Designing a nanobody against a Hahella transcriptional regulator

The target is a predicted transcriptional regulator from Hahella, or possibly one domain of it.

Target sequence: MYIGKLAKLTGTTPKAIRHYEALGLLPEPQRREKYRVYSDDDVEAVTLIKQAQSLGFKLSELRKLVEGVNVSEGFPFDAAIAMVKLKRETLHEEMQAIQSLDKRLKQLQEDLQNSSCRC

Starting nanobody, numbered sequentially along the chain: DVQLQESGGGSVQAGGSLTLSCTASGLIRHIIRSGWYRQAPGKERELIATIYLGGLIYYKDSVQGRFIITRDNTGDNTKSTVTLQMNRLKPEDTAVYYCNTRSGRTGKDTWGQGTRVTVSS

Predicted structure:
């Protein structure tokens, strides 16, 4: 299939697909004359990249993971686990910051209500 | 490395449901990807669904929303069972269905023997 159909099937754009190729997240496509030709494996790969991004992973993080792949060592399980753990730690810190801000706003709201009281 | 045993399949009327099962045994802790392919008569084998380590899932567009892939590993990590629930079956779903697993250690694929599914109109 050509890049237009790949983009449609995956809910992406040809520009995004070319960007994934440039980052090494997709293999260099086969060509029929001067046109890029893609397979079901490419549909699967683009789908996975989009799912990882929806979990909050940046393309730069995904690139670092794949750059660490060595054919003699197989899939980089330890690096992938570490990347996920770090992402979860970052999210937890953000959740705590949001809770702290809400608590401060609650106190401000109470202070304003008390000051407006004619008791 | 791993041994695959497929089960399920058979004949069903259009609109019906079937469940395919694939149980892997042996060195299952290295499996990073499991999935299902199918081959209709006179056609090339096509990928229809995969499930990855971590639970990321791919579906081919033609089965999205009708097929559900799940994975259940035993607590001692001796067996991994991948299930394909096929709902609202159509005559065009008639094919031989193949289970596939990929080792993260070797990159090697292991294939099941194939399971026949027939959907009559």

Every structure here, and every verdict on whether binding rises, falls or holds steady, comes from computation rather than measurement.

1. Would Y52F strengthen the nanobody's grip on the target? The binder's Tyr52, in CDR2, hydrogen-bonds to the target's Glu44 and rests against both that residue and Leu48. No, the predicted grip is far weaker, and the mutant cannot be placed reliably on the target. Phenylalanine keeps the ring but lacks the hydroxyl, which suggests that Glu44 needs a hydrogen-bond donor here. The starting design remains the incumbent, the best design so far, on which each new mutant is built.

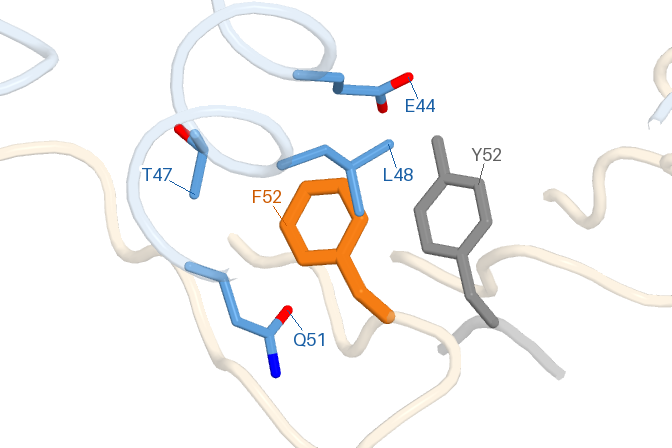
Y52F beside target residues Glu44, Thr47, Leu48 and Gln51, with the old side chain in gray, the new one in orange and the target's residues in blue. Each close-up shows one of several predicted models, with close polar atoms joined by dashes; the discussion ignores those that don't recur across predictions.

2. What is the likely effect of I32M? The binder's Ile32, in CDR1, nestles against the target's Phe75 and Phe77. Likely a loss in binding, with no dependable model of the complex. Methionine is also hydrophobic, but it is longer and more flexible, so the two aromatic rings may suit the compact, branched shape of isoleucine better. Ile32 stays.

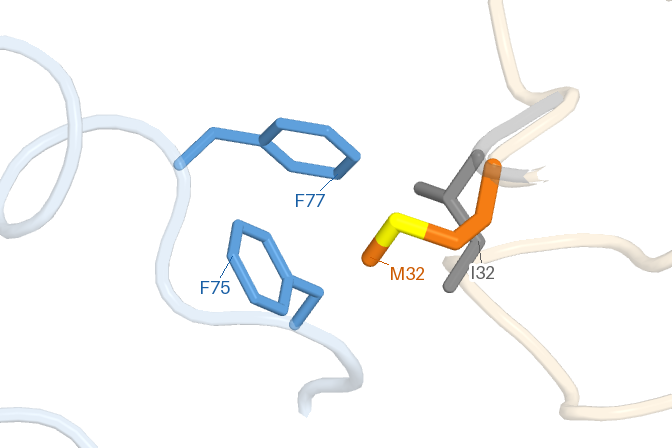
I32M with the target's Phe75 and Phe77.

3. How would H30S/R33H affect complex formation? In CDR1, His30 only grazes the target's Phe77, while Arg33 forms a salt bridge with the target's Glu44. Complex formation is predicted to be strongly disfavoured, and the binder's position becomes uncertain. Histidine is shorter than arginine and mostly uncharged at neutral pH, so a lost salt bridge is a plausible cause, although this mutant cannot separate the two substitutions. Neither is kept.

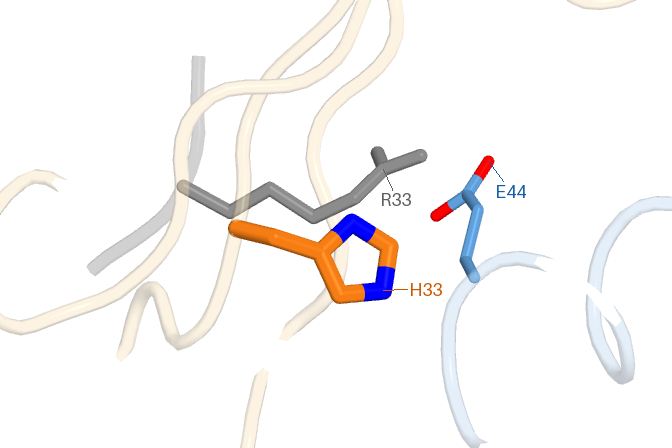
R33H with the target's Glu44.

4. Would L53H/L56R tighten the hold on the target? Both leucines lie in CDR2, with Leu53 touching the target's Phe77 and Leu56 lying against its Leu48 and Gln51. No, the hold is predicted to be much looser, and no trustworthy arrangement emerges. Polar or charged side chains may be poor replacements at these largely hydrophobic contacts, but either substitution or both could be responsible. The incumbent keeps its leucines.

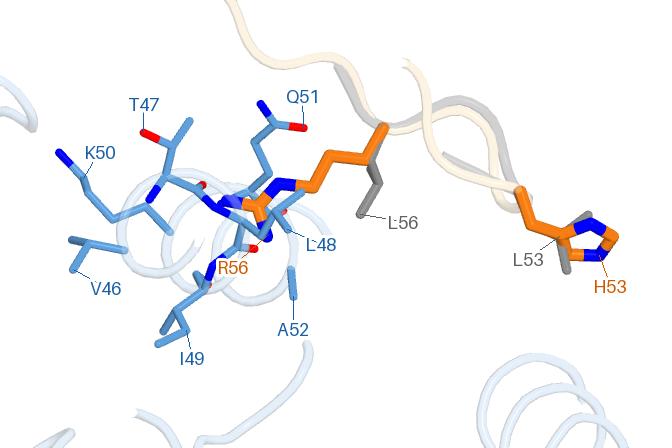
L56R and L53H laid onto the earlier design's pose, alongside the target's stretch from Val46 to Ala52.

5. What is T50N likely to do? The binder's Thr50, in CDR2, hydrogen-bonds to the target's Glu44 and also sits snugly against it. Likely no real change in binding. Asn50 keeps the hydrogen bond but gives up the close packing, and elsewhere the binder's Leu53 loses its contact with the target's Phe77. An amide can apparently stand in for the hydroxyl as a donor. With nothing gained, Thr50 stays.

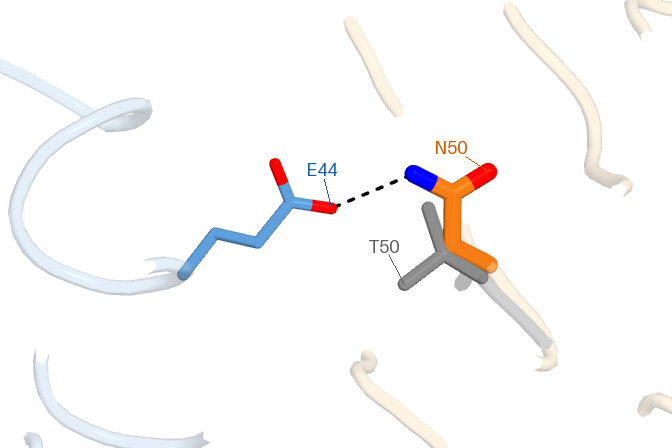
T50N with the target's Glu44.

6. What does G104S mean for complex formation? Gly104, in CDR3, makes a backbone-to-backbone hydrogen bond with Phe75, in a loop of the target. The complex is predicted to be heavily disfavoured, and its geometry is left in doubt. Serine has the same backbone groups, but glycine can adopt angles and fit spaces that other residues cannot, so even a small side chain may keep the two loops from meeting. Gly104 is retained.

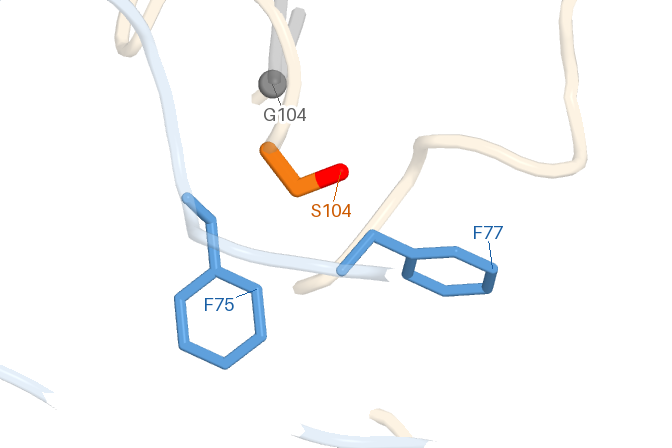
G104S with the target's Phe75 and Phe77.

7. Would Y52W give a firmer grip? The binder's Tyr52 offers its hydroxyl to the target's Glu44 while leaning on Glu44 and Leu48. Yes, predicted binding is far stronger. Trp52 has the same partners and still hydrogen-bonds to Glu44, presumably through its ring NH, a donor that phenylalanine lacks. The contacts alone do not explain the size of the gain, though the broader ring may cover this patch of helix more fully. This mutant becomes the incumbent.

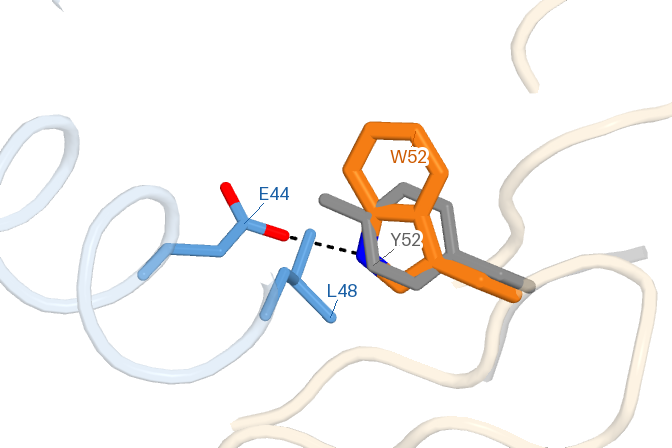
Y52W with the target's Glu44 and Leu48.

8. What is the likely result of L53I? The binder's Leu53 rests on the target's Phe77. Likely about the same binding as the incumbent. Ile53, which branches closer to the backbone, only brushes the ring. Since the lighter touch costs nothing evident, close packing here seems to be a minor part of the interface. Leu53 is carried forward.

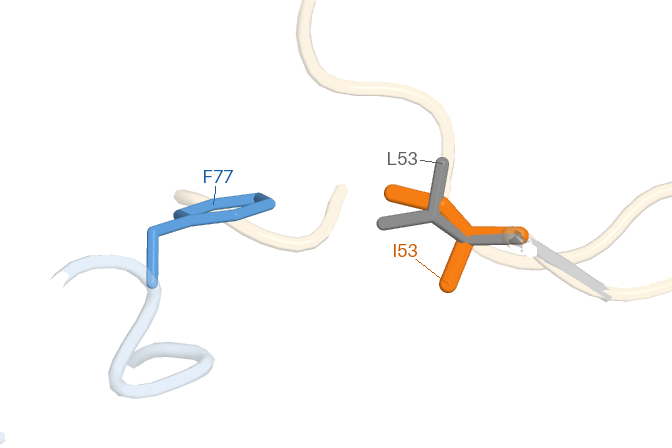
L53I with the target's Phe77.

9. How would complex formation respond to H30Y? The binder's His30 makes only glancing contact with the target's Phe77. It is predicted to be essentially unaffected. Tyr30 does settle against Phe77, as a larger aromatic ring might, but an added contact need not bring added affinity. The incumbent keeps His30.

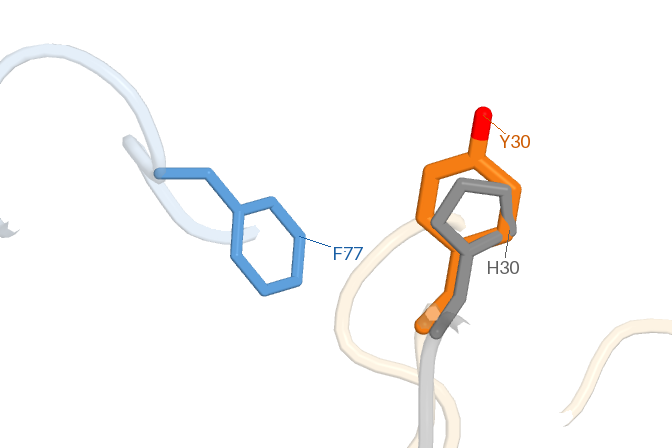
H30Y with the target's Phe77.

10. Would W52M/R105V improve the grip? The binder's Trp52 hydrogen-bonds to the target's Glu44 and covers Glu44 and Leu48, while Arg105, in CDR3, skims the target's Glu73, Gly74 and Phe77. No, the modelled grip weakens sharply. Met52 still reaches Leu48 but no longer engages Glu44, and Val105 forms a backbone hydrogen bond with the target's Gly74. Losing the donor at position 52 would fit the Y52F result, though R105V may share the blame. Both substitutions are dropped.

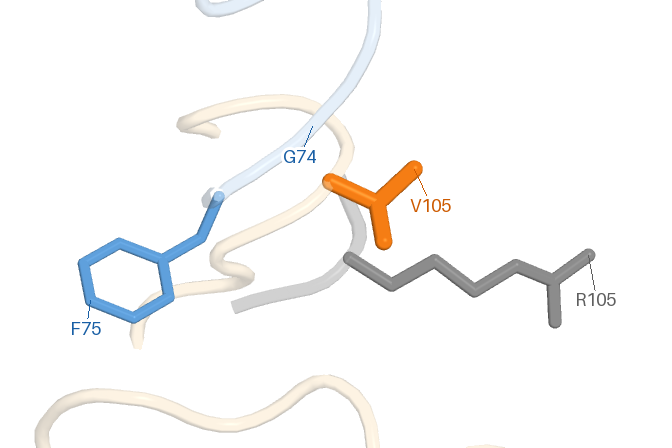
R105V with the target's Gly74 and Phe75.

11. What is the likely effect of L56E? The binder's Leu56 lies along a target helix, against Leu48 and Gln51. Likely a large loss in binding, and the mutant finds no convincing place on the target. A carboxylate is costly to pull out of water and press against a leucine, which suggests that this site needs a nonpolar side chain. Leu56 stays.

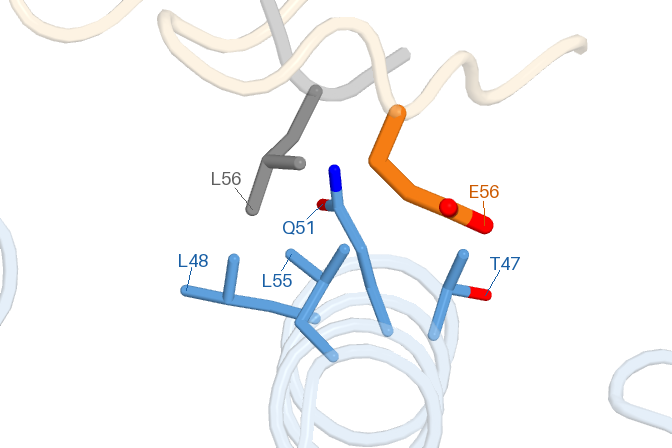
L56E with the target's Thr47, Leu48, Gln51 and Leu55.

12. What would T50S do to complex formation? The binder's Thr50 meets the target's Glu44 through both a hydrogen bond and close packing. Complex formation is predicted to stay much as it was. Ser50 lacks the methyl group and loses the packing, but its hydroxyl preserves the hydrogen bond. As with asparagine, the polar contact appears to be the part that matters. The incumbent is unchanged.

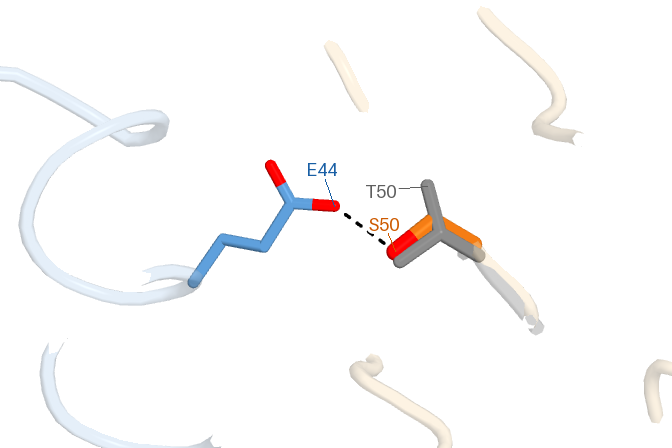
T50S with the target's Glu44.

13. Would L56V strengthen the hold on the target? The binder's Leu56, again, touches the target's Leu48 and Gln51. No, predicted binding falls steeply. Val56 still touches both, but the binder's neighbouring Ile57 loses its backbone hydrogen bond to Gln51, and its framework residue Leu47 comes away from the target's Glu44. Being nonpolar is evidently not enough, and the shorter side chain may change how the binder sits on the helix. Valine is not adopted.

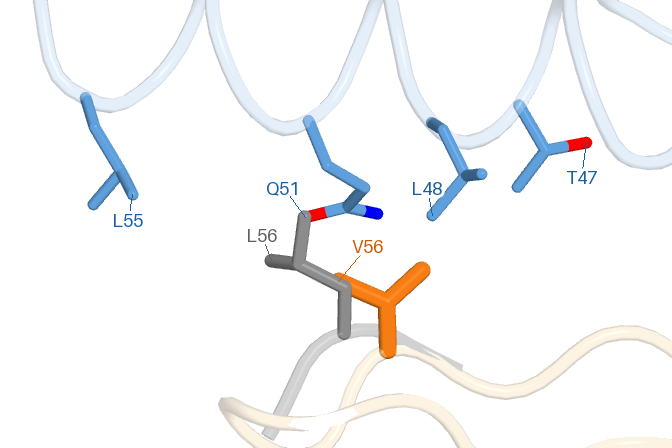
L56V with the target's Thr47, Leu48, Gln51 and Leu55.

14. What is the likely outcome of H30Y/L56F? The binder's His30 lies at the fringe of the target's Phe77, and its Leu56 sits on the target's Leu48 and Gln51. Likely a gain in binding. Tyr30 rests against Phe77, while Phe56 keeps the leucine's partners and extends along the helix to Ala52 and Leu55. Because H30Y alone made no real difference, the gain probably comes from the phenyl ring covering more hydrophobic surface. The mutant becomes the incumbent, with both substitutions.

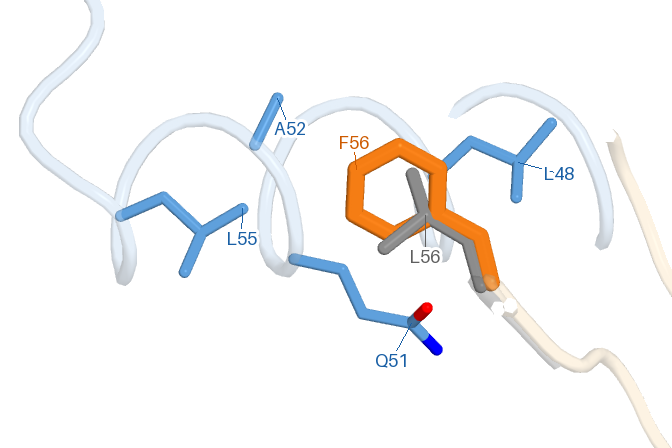
L56F with the target's Leu48, Gln51, Ala52 and Leu55.

15. How would Y30G affect complex formation? The binder's Tyr30 lies against the target's Phe77. The complex is predicted to form about as readily as before. Gly30 hardly reaches Phe77, so this contact seems dispensable. That supports Phe56 as the source of the preceding gain, and hints that R33H was the costly half of H30S/R33H. Tyr30 remains in the incumbent.

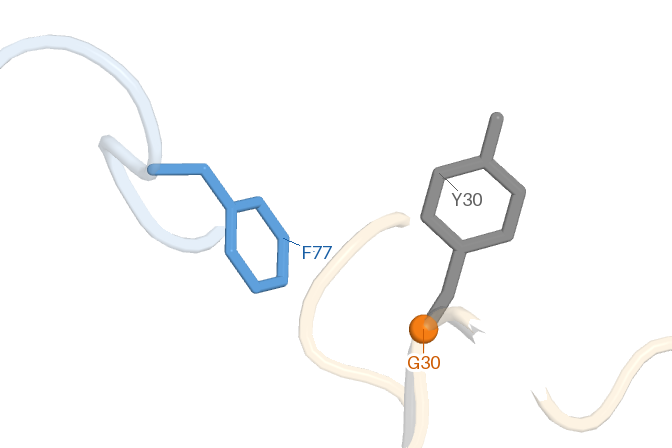
Y30G with the target's Phe77.

16. Would T50G help the binder grip the target? Its Thr50 sits against the target's Glu44 and donates a hydrogen bond to it. No, the predicted grip weakens. Gly50 makes no such bond and has only faint contact with Glu44. Serine and asparagine both kept the bond and were tolerated, so the missing donor is the likeliest explanation. Thr50 is kept.

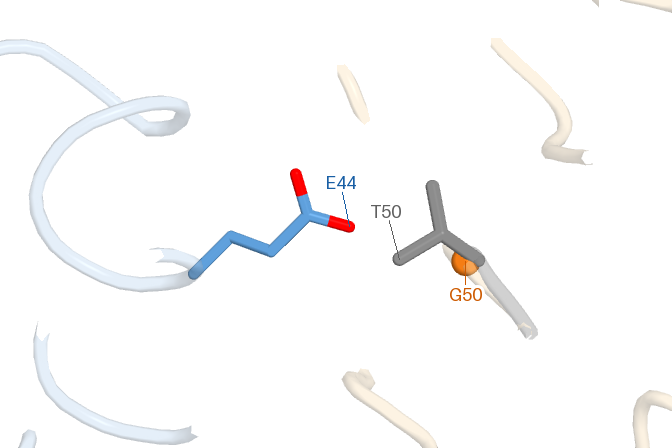
T50G with the target's Glu44.

17. What is the likely effect of W52I? The binder's Trp52 spans the target's Glu44 and Leu48, with a hydrogen bond to the glutamate. Likely a large loss in binding. Ile52 touches Leu48 but leaves Glu44, and the binder's Leu53 shifts from the target's Phe77 to Phe75. Like phenylalanine and methionine, isoleucine has no side-chain donor, which suggests that hydrophobic contact alone cannot serve at this position. Trp52 stays.

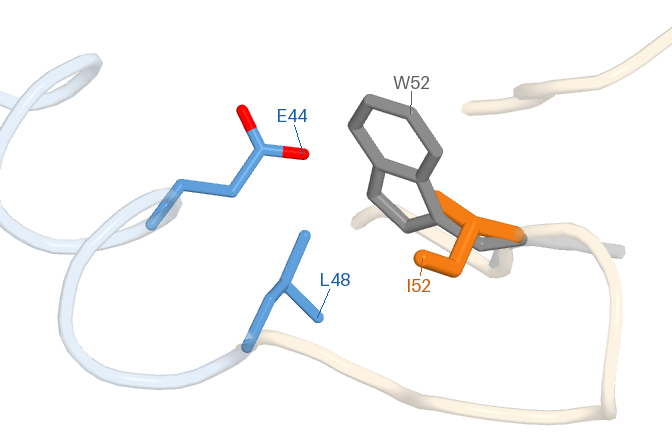
W52I with the target's Glu44 and Leu48.

The best design overall carries H30Y/Y52W/L56F. It is predicted to bind far better than the starting nanobody, and its interface is modelled with confidence.

Final sequence: DVQLQESGGGSVQAGGSLTLSCTASGLIRYIIRSGWYRQAPGKERELIATIWLGGFIYYKDSVQGRFIITRDNTGDNTKSTVTLQMNRLKPEDTAVYYCNTRSGRTGKDTWGQGTRVTVSS

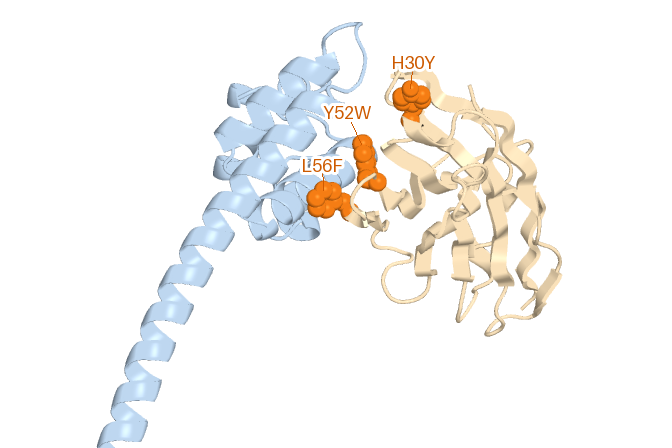
The whole final complex, with the target in pale blue, the binder in pale orange and the side chains that differ from the start as orange spheres.

What does this target want from a binder? Above all, the predictions favour polar partners for its Glu44 and broad hydrophobic cover for the helix around its Leu48. Binder position 52 supplies both, and does best with an aromatic side chain that can donate a hydrogen bond, tryptophan well ahead of tyrosine. Position 50 favours a small donor such as threonine, serine or asparagine. Arg33 is worth keeping for its salt bridge to Glu44, although it was never changed alone. Position 56 favours a large nonpolar side chain, with phenylalanine reaching as far as the target's Leu55.

At the target's loop around Phe75, the predictions favour keeping the binder's Ile32 and Gly104, whereas position 30 is permissive and position 53 accepts leucine or isoleucine. The binder's Ile57 backbone bond to Gln51, its Tyr58 contact with Val43 and Glu44, and its Lys60 salt bridge to Asp40 are present in the final model, but none of those binder residues was varied. The changes to avoid, by these predictions, are removing a donor at 50 or 52, putting a charge or a shorter side chain at 56, replacing Ile32 with methionine, and adding a side chain at 104.